# Nanobody mutations against a Coprobacillaceae rhodanese-like protein

The surface covered by the nanobody on its target, a rhodanese-like domain-containing protein from Coprobacillaceae, was made of loops and adjoining parts of strands and helices. It mixed hydrophobic and acidic side chains with exposed backbone. No binding was measured, and every structure and outcome described here was predicted by computation.

Target sequence: MFFKRKEVVKTIEFNHAYEEFQNNMNIILLCVDDDLKFDVRHPVDAQCYPARLIDRHAKKDLDPTATYYVYALAAGTAHEGARKLVKAGFKVYDLGSLVDFRGPEEGNSVKQKRHKH

Starting nanobody: QVQLVESGGGMVQPGGSLRLSCAASGFTRNNFRMSWVRRAPGKGPEWVSTISPNGDYTDYADSVKGRFTISRDNAKNTLYLQMNSLKPEDTALYYCAKNNPVHILKYDYWGQGTQVTVSS

Structure prediction before any mutation:
Amino acid sequence: MFFKRKEVVKTIEFNHAYEEFQNNMNIILLCVDDDLKFDVRHPVDAQCYPARLIDRHAKKDLDPTATYYVYALAAGTAHEGARKLVKAGFKVYDLGSLVDFRGPEEGNSVKQKRHKH
Amino acid sequence: QVQLVESGGGMVQPGGSLRLSCAASGFTRNNFRMSWVRRAPGKGPEWVSTISPNGDYTDYADSVKGRFTISRDNAKNTLYLQMNSLKPEDTALYYCAKNNPVHILKYDYWGQGTQVTVSS
Repeated sequence: MFFKRKEVVKTIEFNHAYEEFQNNMNIILLCVDDDLKFDVRHPVDAQCYPARLIDRHAKKDLDPTATYYVYALAAGTAHEGARKLVKAGFKVYDLGSLVDFRGPEEGNSVKQKRHKH
Repeated sequence: QVQLVESGGGMVQPGGSLRLSCAASGFTRNNFRMSWVRRAPGKGPEWVSTISPNGDYTDYADSVKGRFTISRDNAKNTLYLQMNSLKPEDTALYYCAKNNPVHILKYDYWGQGTQVTVSS
């Protein structure tokens, strides 16, 4: 049972990772919270893929050739989502909690319209 | 605003070649797959080809493999489809499409298409 064996997930400090993300087209900055939390606030250009979808849908939905920098509002959620994505075969780095992020943000808390910048 | 504009379609004899282009504008990042999708008369949409953001991964429908080549030039924000050894069954309206980065079977935007007609 994979539950008894932890997947090894590499980590990167969030703000350093964001700089890499801004400069590399092959990186997707991925929030694994539910859409409502993502919509409130998120780093500019982040994408949302809730962790609850990973086990059943990620292999079909997500680009297997991309690199995923994973975060969530809570660090535990980020770690869980990252582990599930590694198990599914994706290239993943765990950024931890949005609380540590100091870069540009967007979302409903900033009086935003629907996404797509 | 986001725009995708296809061009390069036309009429060609069986065995001929065409090169389709797709000009993309209004995107802030090129971190997504692009695809060609076609719609033959009286049929639903058929996926033709896809290419990764940096161009290092490509894939094709079995019906076109070996005859069609997808490519992209990110400096020009342009997607291409080189179509060789064309057959009458390749007759269709060809669409350029941007894949959703986290639902890659979904398309966020596509153009109005360019007509390819293969006939004697």

Numbering is sequential along each chain and follows no antibody scheme. Target residues are labelled as such, and all others belong to the nanobody.

In the starting CDR1, R29 hydrogen-bonded to the backbone of target F21 and lay against target F21 and D45, N31 touched target M25, and R33 formed a salt bridge with target D63. In CDR2, Y57 rested on target T65. CDR3 residues P101 to I104 covered target Q47, Y49 and D61 to D63.

## Around the target's loops

The S52Y mutant ranked worse than the starting design. S52 in CDR2 had made no lasting contact, and with tyrosine there the nanobody could not be placed reliably on the target. The ring may have been too large for the space near target T65.

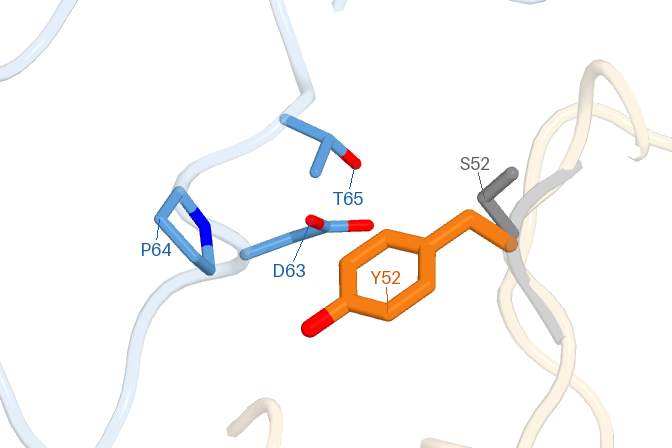
S52Y is overlaid on the earlier pose near target D63, P64 and T65, with the old side chain gray, the new one orange and target residues blue. Only one of the repeated predictions is pictured each time, with dashes for its possible hydrogen bonds; the text counts only contacts that most of the models share.

R33W was predicted to bind far more weakly than the starting design, and its binding mode was uncertain. The arginine had both touched target D63 and paired with its charge. Tryptophan is bulky and cannot form that salt bridge, which probably contributed to the loss.

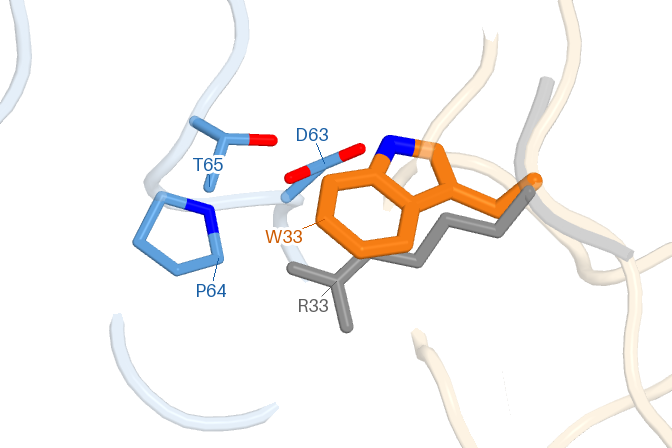
R33W is overlaid on the earlier pose beside target D63, P64 and T65.

V102P underperformed severely in silico. The CDR3 valine had sat against target Q47 and L62, whereas the mutant gave no dependable complex. Proline restricts the backbone and removes an amide hydrogen, so it may have distorted the loop, particularly next to P101.

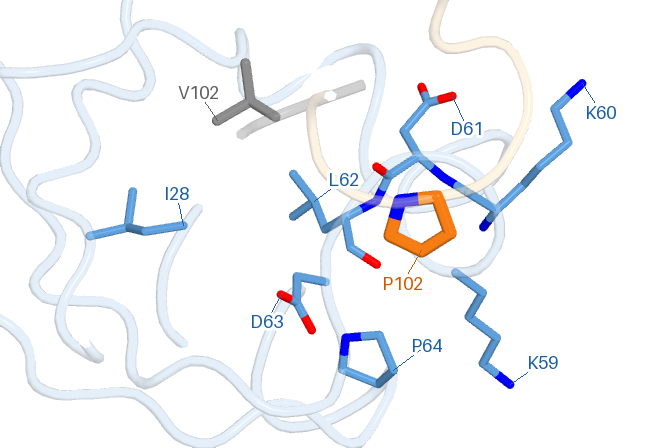
V102P is overlaid on the earlier pose with target I28 and K59 to P64.

P53H made a poorer predicted binder. The CDR2 proline had only grazed target M25, and the mutant's placement was uncertain, so the contacts did not explain the result.

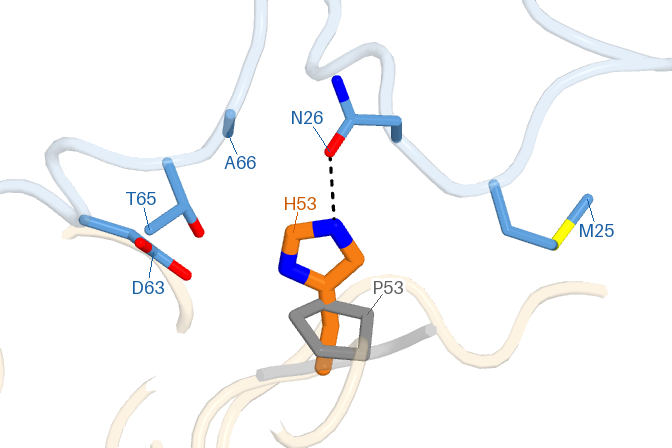
P53H is shown with target M25, N26, D63, T65 and A66.

N54Y ranked better than the starting design and became the best design so far. The CDR2 asparagine had lacked a stable partner, but tyrosine lay against target M25 and N26 and hydrogen-bonded to target N24 and the target M25 backbone. Its longer reach, flat ring and hydroxyl appeared to suit this partly polar loop. Elsewhere, R29 gained a bond to the backbone of target I27, while R33 lost its close packing with target D63.

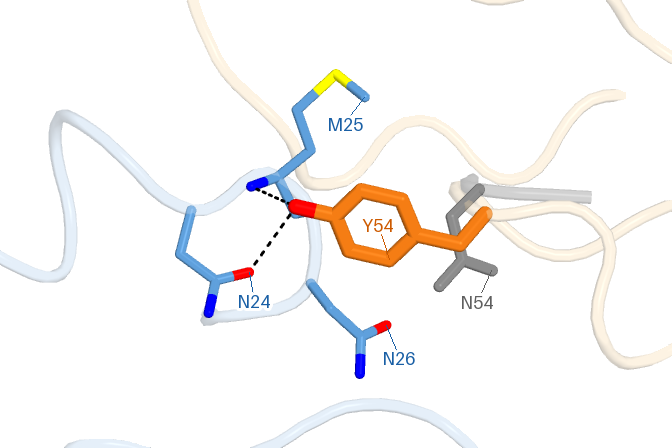
N54Y is shown beside target N24, M25 and N26.

## The CDR1 and CDR2 side of the interface

R29I, made with Y54 retained, was predicted to bind far more weakly. Arginine had bonded to the backbone of target F21 and I27 while lying along target F21, Q22 and D45. The mutant had no well-defined position, plausibly because the short, branched isoleucine side chain offered neither hydrogen bond donors nor a positive charge.

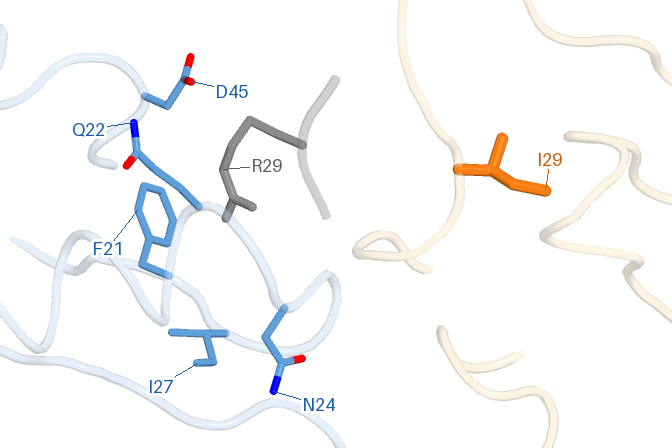
R29I is overlaid on the earlier pose with target F21, Q22, N24, I27 and D45.

S52N outperformed the N54Y design in silico and was carried forward. Serine had only brushed target T65, whereas asparagine hydrogen-bonded to it. R29 also gained a bond to the backbone of target Q22, and R33 settled back against target D63. A modest polar extension apparently fitted where tyrosine had not.

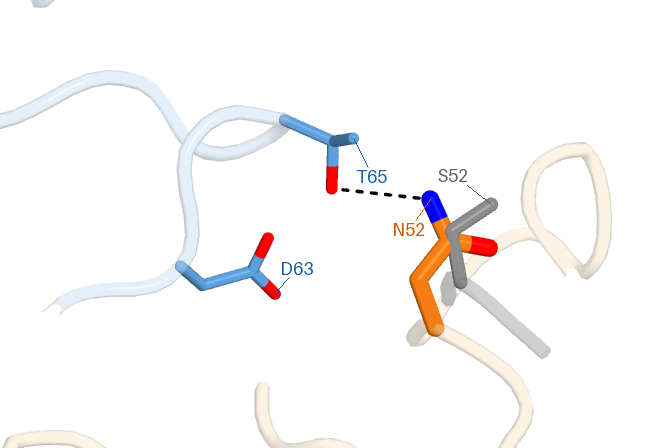
S52N is shown with target D63 and T65.

The reversion Y54N ranked about level with the best design so far, which kept Y54. Asparagine touched target N26 but gave up the tyrosine's hydrogen bonds and its contact with target M25. The contacts did not explain why this cost so little, although N52 may have made the tyrosine less important.

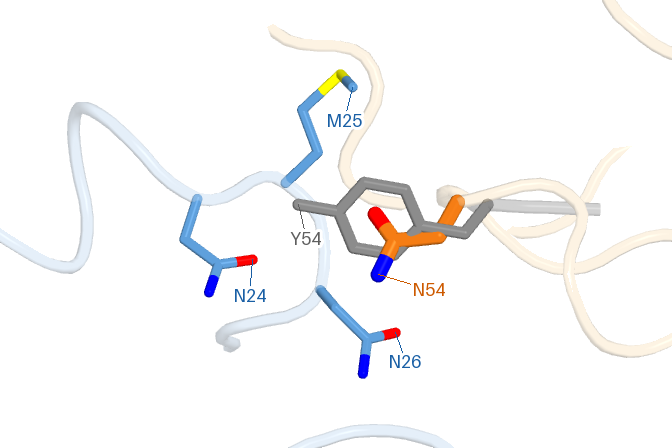
Y54N is shown beside target N24, M25 and N26.

## Contacts across the three CDRs

I104K ranked far worse than the best design so far. Isoleucine had rested against target L62 and D63 and formed a backbone-to-backbone hydrogen bond with target D61. Despite these acidic neighbours, lysine yielded no trustworthy complex, suggesting that a close nonpolar fit mattered more here than complementary charge.

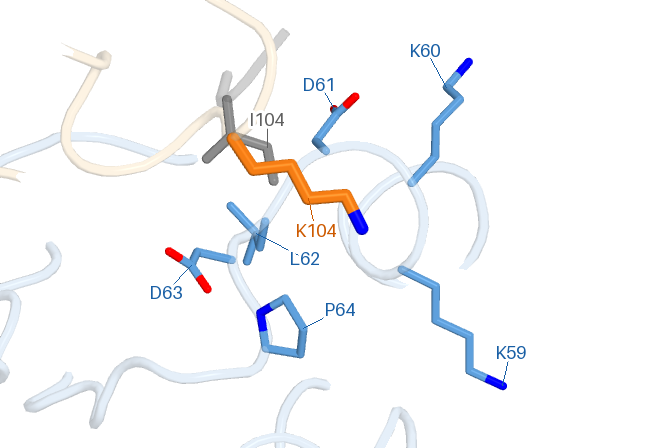
I104K is shown with target residues K59 to P64.

Together, N52S and P101H made a much poorer predicted binder. N52 had bonded to target T65 and P101 had touched target Q47, but the mutant's contacts could not be assigned reliably. Earlier designs had tolerated serine at 52, so crowding by histidine was a possible cause, though P101H was never tested alone.

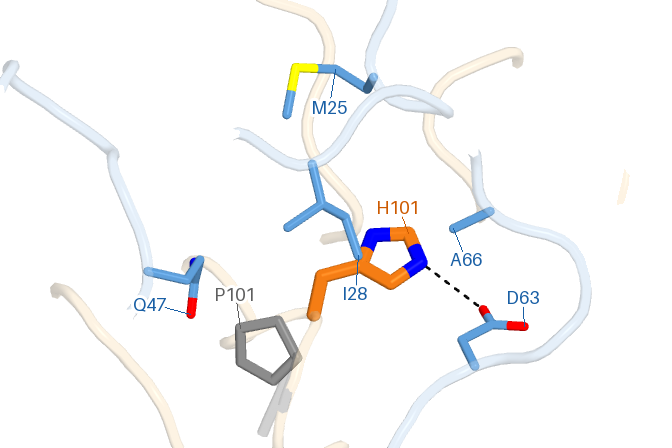
P101H is shown with target M25, I28, Q47, D63 and A66.

R29K was predicted to bind more tightly and joined N52 and Y54 in the best design so far. Lysine preserved the contacts with target F21 and D45 and the bond to the target F21 backbone, while the other backbone bond moved from target Q22 to target N24. Like arginine, it provided a long chain with a positive, hydrogen-donating tip, and its smaller tip may have fitted better among the carbonyls.

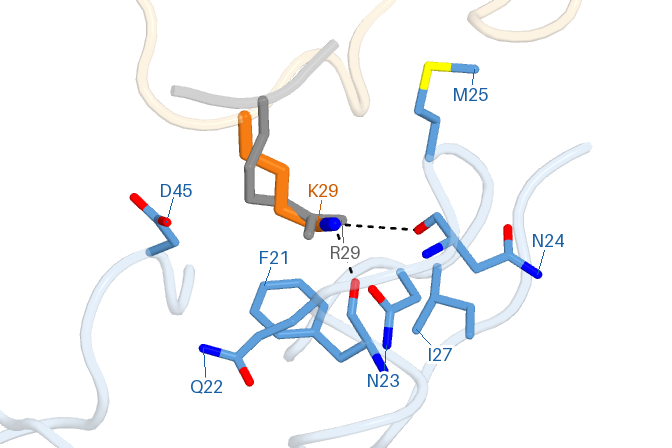
R29K is shown with target F21 to M25, I27 and D45.

The double mutant K29F and N30F underperformed by a wide margin in silico. Its orientation on the target was unresolved. Phenylalanine could not replace the lysine's bonds to the target backbone, consistent with R29I. N30 had made only glancing contact with target M25, but added bulk there may also have contributed.

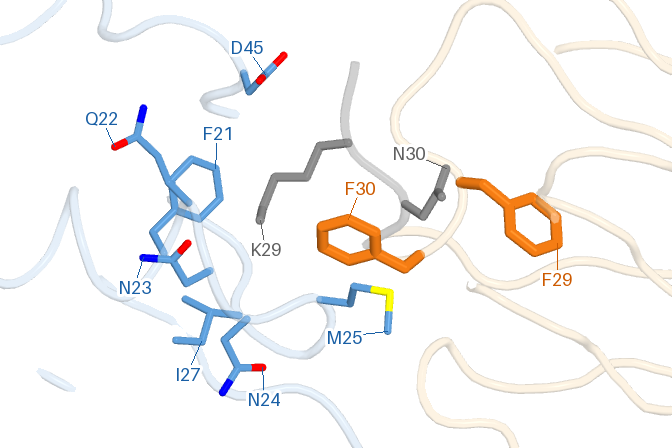
K29F and N30F are overlaid on the earlier pose with target F21 to M25, I27 and D45.

N31V combined with Y54T ranked far worse. N31 had touched target M25 and bonded to the backbone of target I27, while Y54 had engaged target N24 to N26. In the mutant the nanobody moved, putting V31 against target I28 and D63, and T54 against target P64. T28 lost a hydrogen bond to target D45, and K29 and R33 lost their packing with target F21 and D63, respectively. Because Y54N had been tolerated, loss of the N31 amide was a plausible cause, but the mutations were not separated.

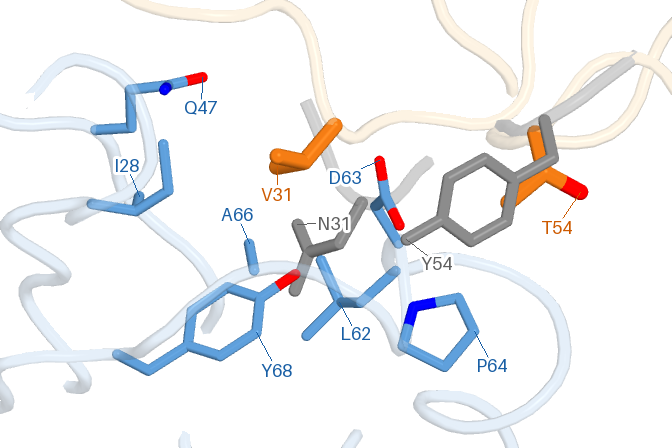
N31V and Y54T are shown near target I28, D63 and P64, with the earlier nanobody overlaid on the mutant's pose.

Y54R with I104V was predicted to bind much more weakly, and no convincing complex emerged. Arginine replaced the ring that had lain on target N24 to N26, and valine shortened the side chain that had met target L62 and D63. Either change, or both, could have been responsible.

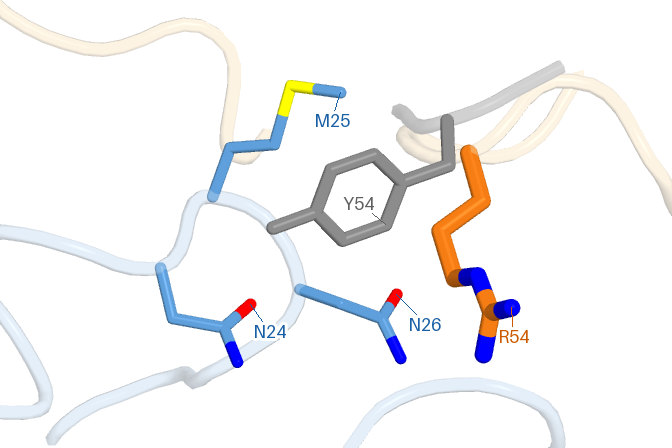
Y54R is shown beside target N24, M25 and N26.

N52E produced a far poorer predicted binder. Asparagine had bonded to target T65, whereas the glutamate mutant could not be positioned with confidence. Glutamate is longer, lacks the amide's donor group and may have been repelled by nearby target D63.

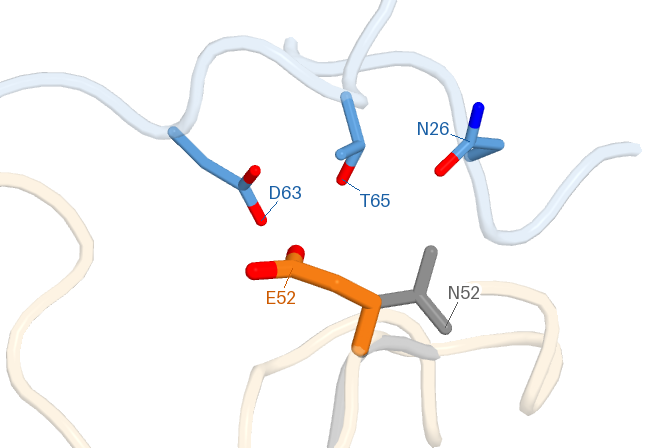
N52E is overlaid on the earlier pose with target N26, D63 and T65.

## CDR3 against the target's strands and helix

H103R ranked worse than the best design so far. Histidine had rested against target Y49, but arginine only skimmed target Y49, L53 and D61, and the bond from N52 to target T65 disappeared. A compact ring probably matched the target's tyrosine better than a long, flexible chain did.

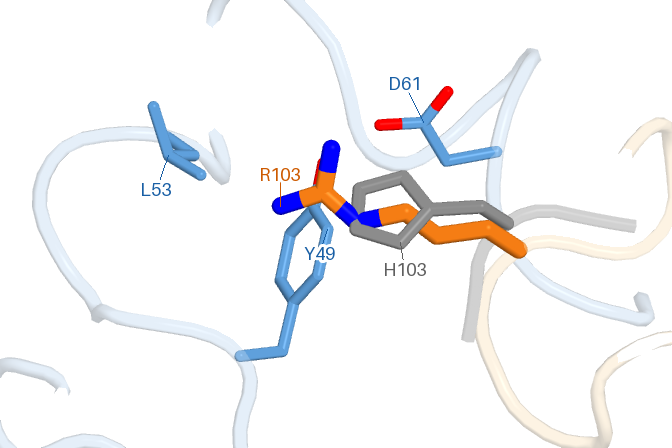
H103R is shown with target Y49, L53 and D61.

P101T with L105H outperformed the best design so far in silico, and both mutations were kept. Threonine retained the proline's contact with target Q47 and added target I28. Histidine lay against target K60, as leucine had, and also hydrogen-bonded to its backbone. N31 shifted its packing from target M25 to target I28. Fuller coverage of the strands and the new polar bond could each have helped, so neither mutation could be credited alone.

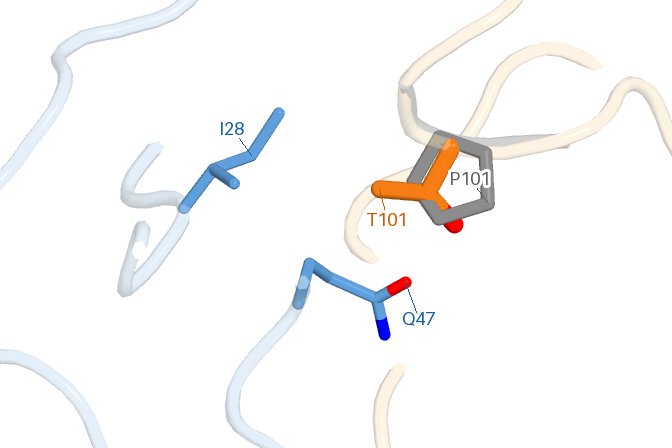
P101T is shown with target I28 and Q47.

## The whole interface

The best design overall carried R29K, S52N, N54Y, P101T and L105H. It ranked far better than the starting nanobody, and its interface was predicted with confidence.

Final nanobody: QVQLVESGGGMVQPGGSLRLSCAASGFTKNNFRMSWVRRAPGKGPEWVSTINPYGDYTDYADSVKGRFTISRDNAKNTLYLQMNSLKPEDTALYYCAKNNTVHIHKYDYWGQGTQVTVSS

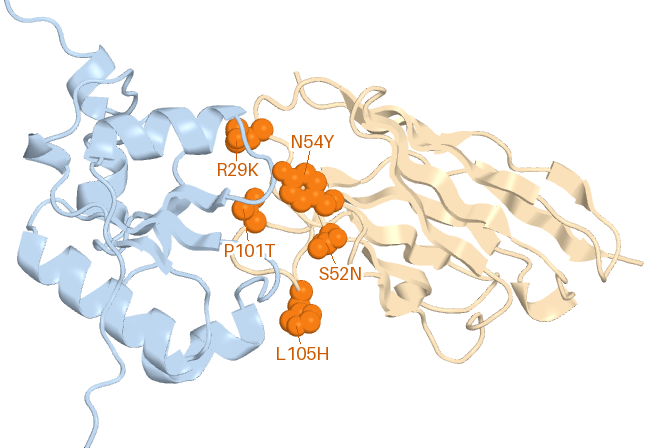
The final complex is shown with the target pale blue, the nanobody pale orange and the side chains that differ from the start as orange spheres.

The predictions favored a binder that hydrogen-bonded to the target's exposed backbone and fitted closely around it. In CDR1, they favored a long, positive donor at 29, with lysine ahead of arginine, and arginine at 33 opposite target D63. T28 and N31 supplied further bonds to target D45 and the target I27 backbone. In CDR2, they favored a small neutral amide at 52 for target T65 and proline at 53. Tyrosine at 54 covered target N24 to N26, although asparagine did about as well once N52 was present.

In CDR3, the preferred residues were valine at 102 and isoleucine at 104 around target L62, histidine at 103 against target Y49 and D61, and T101 and H105 as a pair. The predictions argued against nonpolar residues at 29, tryptophan at 33, a large or acidic residue at 52, histidine at 53 and proline at 102. They also disfavored long, positive side chains at 103 and 104, even with acidic target residues close by.